Exploring a minibinder for a ribonuclease P protein

The target is the protein component of ribonuclease P from Sutterellaceae, or possibly one domain of it. The site is an arginine-rich helical surface that includes a few nonpolar residues, together with the loops beside it.

Target sequence: MEESLPIRSSLPRRGRLIKSASYGVVLSSRGPKTVRLSSRWLTLTALLKPESETGERLRFGFTVGKTNAHRGVDRVLVKRILRESARLSKPALAQSNVCADVVLRLKCRLPKLGEDVVLGSFKQELRQDCDELLLRFGGIVKKAVQDA

The starting binder is a helical miniprotein of 80 residues: FTEEELEKTLEKLRRAGLNAKIGIELIPELMEFFEEARDEGDDEMAREILEHIRQAWERYKKYATEEYIINFAEEFLAEN

Structure prediction before any mutation:
Amino acid sequence: MEESLPIRSSLPRRGRLIKSASYGVVLSSRGPKTVRLSSRWLTLTALLKPESETGERLRFGFTVGKTNAHRGVDRVLVKRILRESARLSKPALAQSNVCADVVLRLKCRLPKLGEDVVLGSFKQELRQDCDELLLRFGGIVKKAVQDA
Amino acid sequence: FTEEELEKTLEKLRRAGLNAKIGIELIPELMEFFEEARDEGDDEMAREILEHIRQAWERYKKYATEEYIINFAEEFLAEN
């Protein structure tokens, strides 16, 4: 039994938020169409959209502030982990018939990642954290659809 | 990203010259441009940025001392 993922680990173009104005709109949103979740490392902010939206139903953005990850290599690492988690979670989320723009944001300072033990532990913990956060998001939007 | 943002980073890389610390620090910025171009389906732009990353790493890798950075760059280039 072999399922191979595409050699590319990035989200398809249609599944990615355009960074500029789209992130600001989602992160500043308030009201009944806004979902906010938090984990140890991350915040998830989602803006639910009407079905008439053209293009991709689920779009993801990833933001890592320099305050929390001073080095560029650390910011790239975190974003790659979040992107892979979102990519693998997207099929299950798509089954909930939700249209949303979702932003994942690193919310606290990274440990020093230069040591292999710290780096490996952090990568595993962050990935699990993001996977669980997206699972929680899926449960919330599935329930919201059922109750509506 | 805009073409201006990419050109600004490429200009910083050209100005870094033999300053390996600055040159190595700019490679992650190019990696972010690469991932965004790939995600937008602009394969030609992604390929062009990847070549800049590869050339920069070849130029500076012998001056890199931190194993985390070395492994990260080598793995990135092997995957792409």

All structures and binding effects here are computed, so experiments might show something different. Each candidate makes substitutions in the current lead, the best binder so far.

1. Binder Pro28, in helix 2, rests against target Gly72 and Val73, while binder Glu48, in helix 3, has no lasting contact with the target. What do P28F and E48S do together? Prediction: The pair is favored by the calculation, and both substitutions carry forward as the current lead. The binder shifts, Phe28 reaches target Val76 as well, and binder Glu25 meets target Arg71 and Gly72. The ring plausibly covers more nonpolar surface than proline, though neither substitution is tested alone.

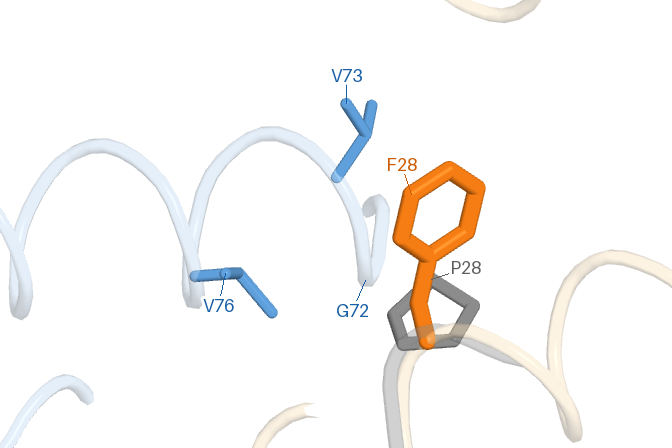
P28F beside target Gly72, Val73 and Val76, with the old side chain in gray, the new in orange and target residues in blue. Throughout, dashed lines are the polar contacts of just the one model drawn; a bond that most other predictions lack is treated as absent in the text.

2. Binder Phe28 now lies across target Gly72, Val73 and Val76. How does F28Y, which adds a hydroxyl, compare? Prediction: The calculation has no clear preference, and Phe28 stays. Tyr28 keeps target Gly72 and Val73 but loses Val76, suggesting that an aromatic ring can serve here without that particular contact.

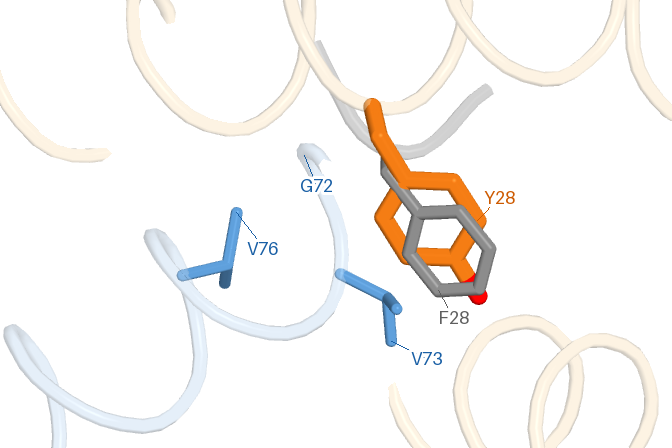
F28Y with target Gly72, Val73 and Val76.

3. What if F28D puts a carboxylate on that same patch, while E44D shortens a helix 3 residue with no regular target partner? Prediction: This candidate is strongly disfavored. Asp28 still meets target Gly72 and Val73, but the binder moves and its Glu25 loses its contacts. Placing a charge against nonpolar surface is a likely cost, although E44D may contribute.

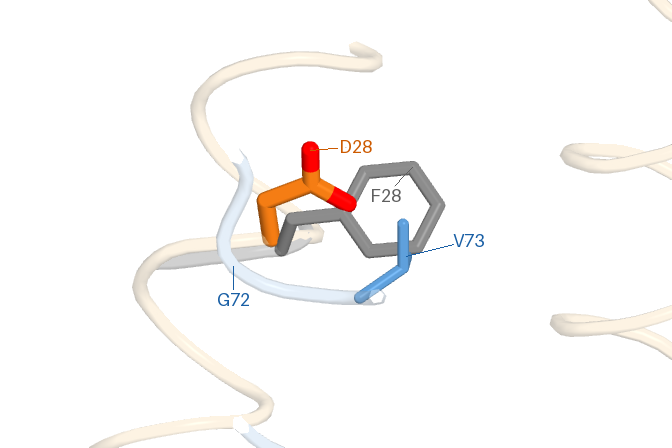
F28D with target Gly72 and Val73.

4. Binder Tyr68, in helix 4, touches target Arg71, Val73 and Leu119 and hydrogen-bonds to Asp74. Binder Glu36, in helix 2, has no consistent partner. How do E36F and Y68F fare? Prediction: The calculation disfavors them. In a shifted pose, Phe36 reaches target Leu17 and Ile18, while Phe68 loses target Arg71 and Asp74. This pair alone cannot show which substitution is responsible.

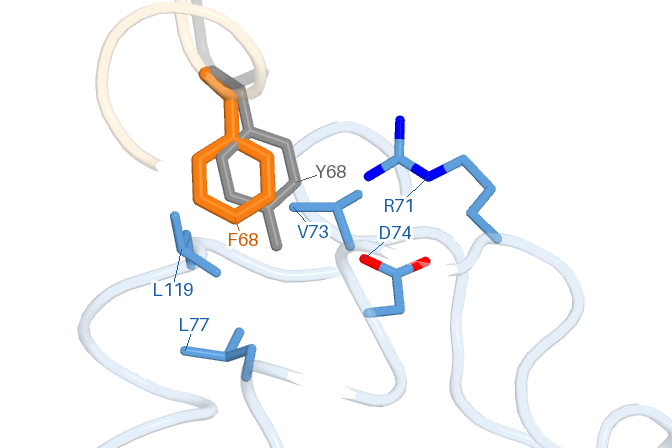
Y68F with target Arg71, Val73, Asp74, Leu77 and Leu119.

5. Binder Phe72, in helix 4, sits on target Val73, Val76 and Leu77. What follows from F72Y? Prediction: The result is about level, so Phe72 remains. The binder shifts, but tyrosine covers the same residues, probably because its ring has the same shape.

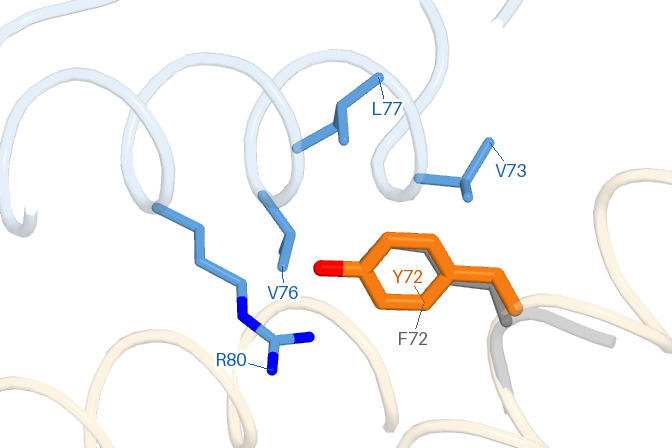
F72Y with target Val73, Val76, Leu77 and Arg80.

6. What does Y68F do alone, removing the hydroxyl from the binder tyrosine that bonds to target Asp74? Prediction: It is neither favored nor disfavored, and Tyr68 stays. Phe68 holds target Val73 and Leu119 while giving up Arg71 and Asp74. The hydrogen bond therefore seems dispensable, which implicates E36F, alone or in combination, in candidate 4.

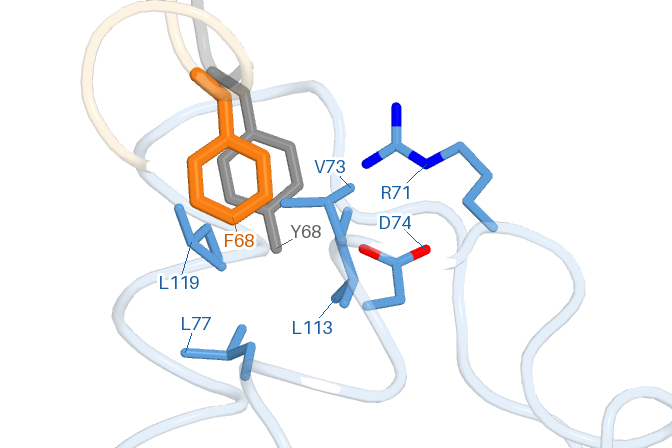
Y68F with target Arg71, Val73, Asp74, Leu77, Leu113 and Leu119.

7. Binder Glu66, in a loop, forms a salt bridge with target Arg71. Does shortening it through E66D matter? Prediction: The calculation sees little difference, and the current lead stands. Asp66 makes the same bridge, so either acid appears long enough to reach the flexible arginine.

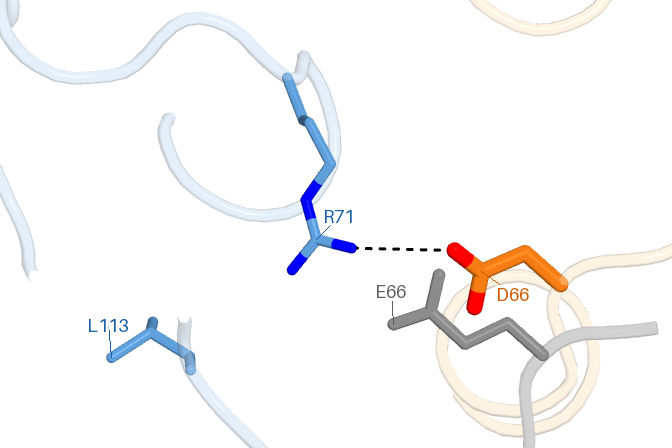
E66D with target Arg71 and Leu113.

8. Binder Ile69, in helix 4, leans on target Val73. What is the effect of the polar substitution I69Q? Prediction: It comes out about even and is not adopted. Gln69 also touches the valine, perhaps using its methylene groups while its amide stays in water.

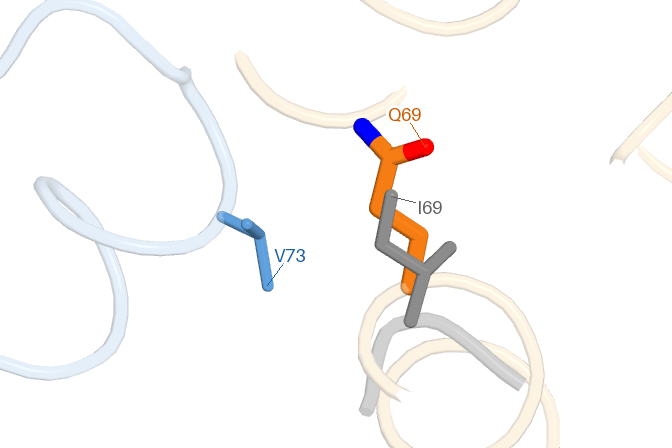
I69Q with target Val73.

9. What happens when E66D and I69V shorten both of these residues, the partners of target Arg71 and Val73? Prediction: The pair roughly ties with the current lead, and neither is kept. Both contacts survive a shift in pose, and binder Glu40 gains a hydrogen bond to the backbone of target Arg16. Exact length seems unimportant at the two substituted positions.

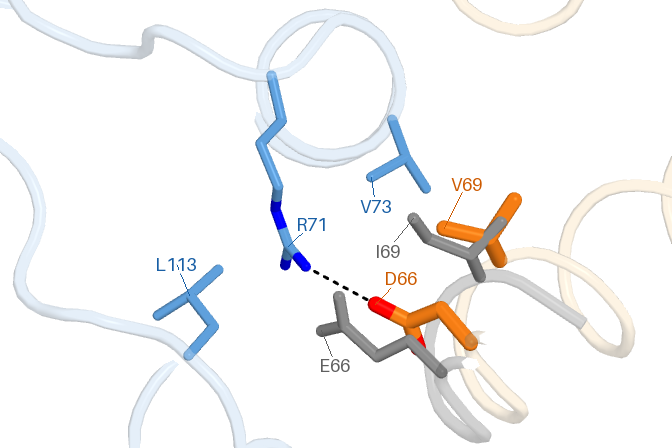
E66D and I69V with target Arg71, Val73 and Leu113.

10. Binder Phe28 and Phe72 both cover target Val73 and Val76, from different helices. How does the design respond to F28N with F72N? Prediction: It is heavily disfavored by the calculation. No reliable bound arrangement emerges, so new contacts cannot be described. Small amides probably cannot replace the rings' nonpolar packing, though their separate effects are unresolved.

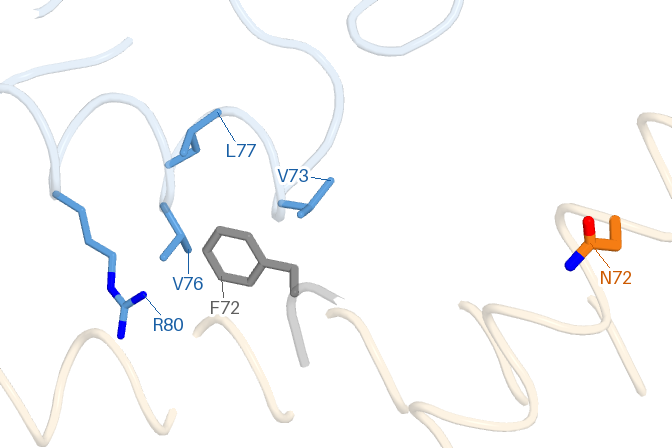
F72N, overlaid on the earlier pose, with target Val73, Val76, Leu77 and Arg80.

11. Binder Glu79, near the end of helix 4, makes a salt bridge with target Arg80. Where does E79V leave the design? Prediction: The calculation favors it, and Val79 joins Phe28 and Ser48 in the current lead. Valine has no persistent target contact, but binder Glu32 now packs against target Val76 and Lys79, and binder Glu36 against target Leu17. The benefit may be indirect, since the local contacts do not explain it.

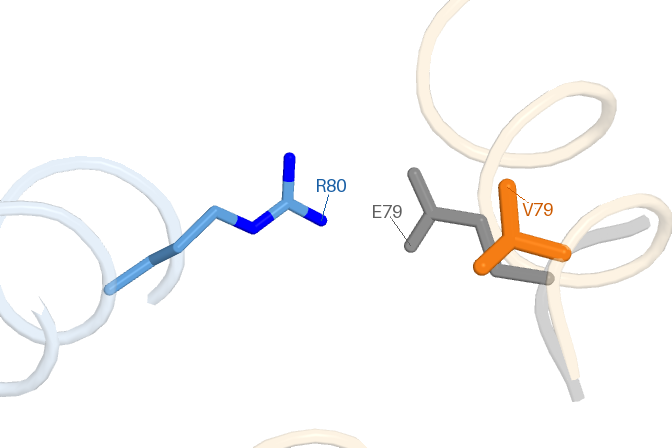
E79V with target Arg80.

12. Binder Phe72 now touches target Arg80 as well as Val73, Val76 and Leu77. What does the larger ring of F72W bring? Prediction: This substitution is strongly disfavored. Trp72 keeps those neighbors, but the pose changes: binder Met31 and Glu32 lose target Val76, and binder Glu36 loses target Leu17. Since tyrosine is tolerated here, the broader indole may be pushing helix 2 out of place.

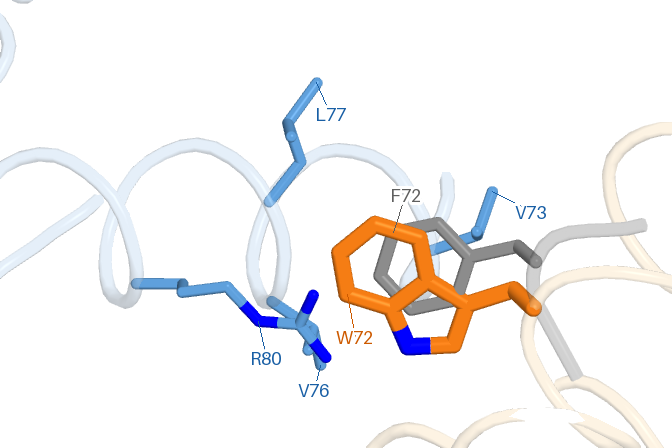
F72W with target Val73, Val76, Leu77 and Arg80.

13. Binder Tyr68 now nestles among target Arg71, Val73, Leu113, Gly114 and Leu119, still bonded to Asp74. How does Y68E, an acid near that arginine, perform? Prediction: The calculation disfavors it by a wide margin. Glu68 only grazes target Val73, and the binder shifts. Given the neutral result for phenylalanine, losing the ring is the likely cause, perhaps compounded by repulsion from target Asp74.

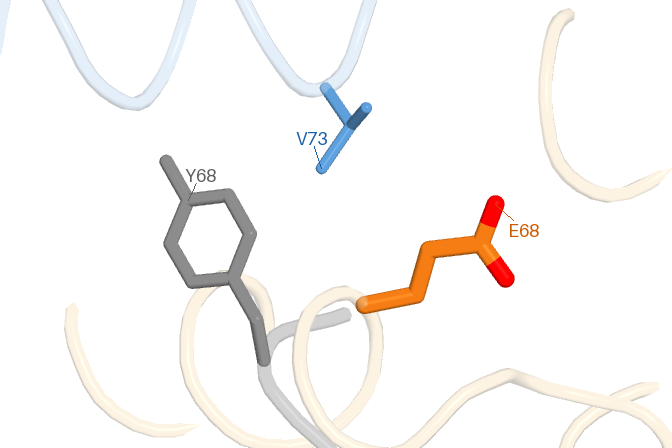
Y68E with target Val73.

14. What comes of F28S, which puts a small polar side chain where the binder's ring spans target Gly72, Val73 and Val76? Prediction: It is sharply disfavored. Ser28 reaches only the glycine, and as the binder moves, its Asp39 and Glu40 lose contacts with target Leu17 and Gly15, respectively. This single substitution supports the idea that a ring here helps seat the whole helix.

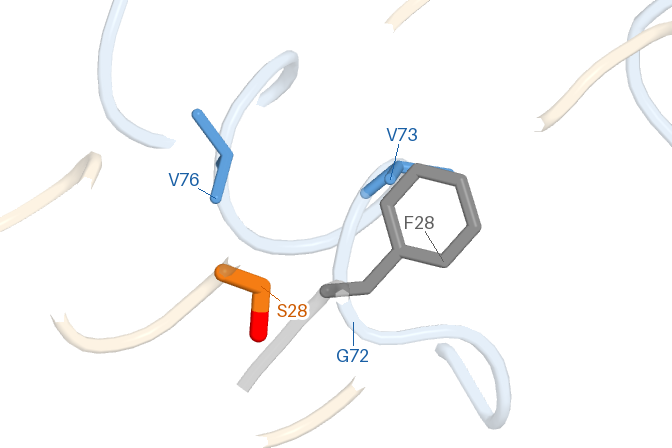
F28S with target Gly72, Val73 and Val76.

15. Binder Glu40, in helix 2, lies against target Arg13, Gly15 and Leu17 and hydrogen-bonds to the backbone of Gly15, Arg16 and Leu17. What results from E40D plus I69Q, at the contact with target Val73? Prediction: The combination is disfavored. Gln69 keeps its contact, but Asp40 merely brushes the loop. As I69Q is neutral in an earlier lead, aspartate's shorter reach is the likelier cause. New salt bridges from binder Glu35 to target Arg80 and Arg83 apparently do not compensate.

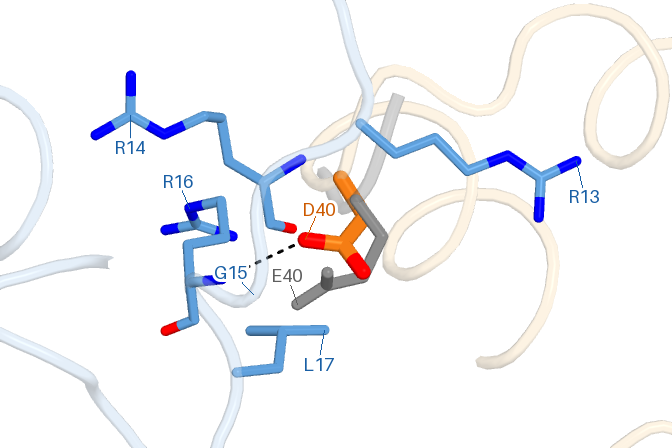
E40D with target Arg13, Arg14, Gly15, Arg16 and Leu17.

16. Binder Glu36 rests on target Leu17. Does E36D change the picture? Prediction: The outcome is essentially unchanged, and Glu36 stays. In a shifted pose, Asp36 leaves the leucine and skims target Ser20 and Arg83. Gains elsewhere, including a salt bridge from binder Glu29 to target Lys66, may offset the lost packing.

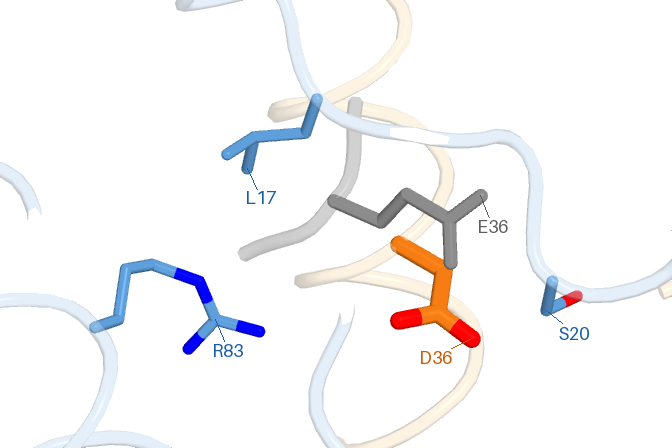
E36D with target Leu17, Ser20 and Arg83.

17. In the binder's loops, Asp42 lightly touches target Arg13, and Glu66 pairs with target Arg71. What do D42P and E66Q produce? Prediction: The calculation disfavors this candidate. The binder shifts, Pro42 has no stable target contact, and Gln66 replaces the salt bridge with a hydrogen bond. Either the loss of negative charge near a basic surface or proline's backbone constraint could be responsible.

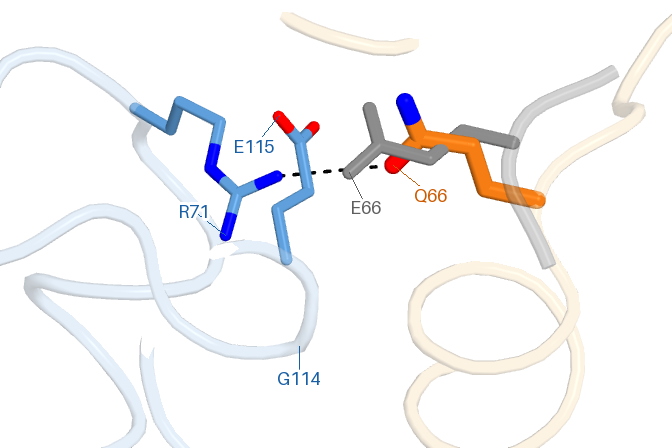
E66Q with target Arg71, Gly114 and Glu115.

18. Binder Phe76, in helix 4, makes only glancing contact with target Arg80. What if F76D offers that arginine an acid? Prediction: The substitution is strongly disfavored, and the binder can no longer be placed with confidence. So slight a contact does not explain this. The ring may support the binder's own fold, and aspartate is also a poor helix former.

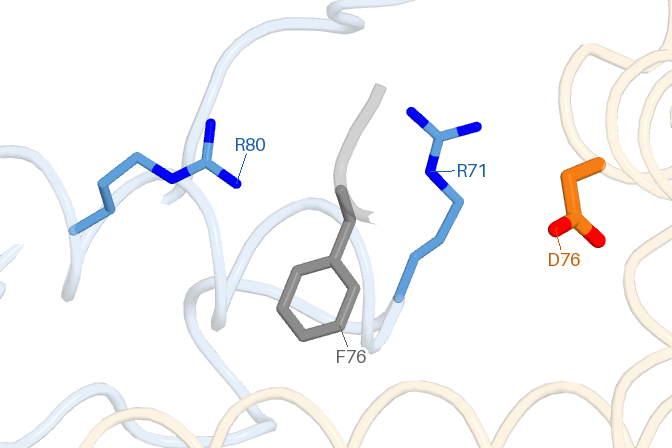
F76D, overlaid on the earlier pose, with target Arg71 and Arg80.

The best design overall is candidate 11, carrying P28F, E48S and E79V. The calculation strongly favors it over the start and models its interface with confidence.

Final sequence: FTEEELEKTLEKLRRAGLNAKIGIELIFELMEFFEEARDEGDDEMARSILEHIRQAWERYKKYATEEYIINFAEEFLAVN

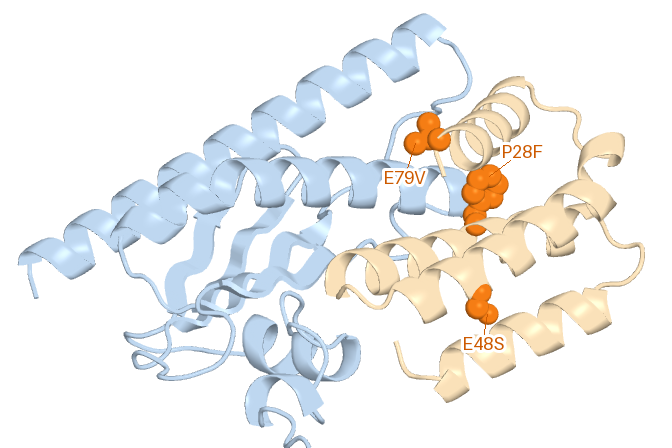
The final complex, with the target in pale blue, the binder in pale orange and the side chains changed by P28F, E48S and E79V as orange spheres.

The predictions favor a binder that surrounds target Val73 and its nonpolar neighbors with aromatic rings at binder positions 28, 68 and 72. Phenylalanine or tyrosine serves at each. Binder Met31 and Ile69 add packing, and position 69 also accepts glutamine or valine. Nearby, binder Phe76 is preferred to aspartate and Val79 to glutamate, for reasons their direct contacts leave unclear.

Around this center, the favored design meets positive charges with acids: binder Glu32 pairs with target Lys79, binder Asp39 with target Arg83 and Arg87, and either acid at binder position 66 with target Arg71. Binder position 40 appears to need glutamate's length to reach the target backbone from Gly15 to Leu17.

The predictions argue against small polar or charged replacements for the central rings, against tryptophan at binder position 72, and probably against phenylalanine at 36. Even on this arginine-rich target, they favor keeping well-fitted nonpolar side chains over adding more acids.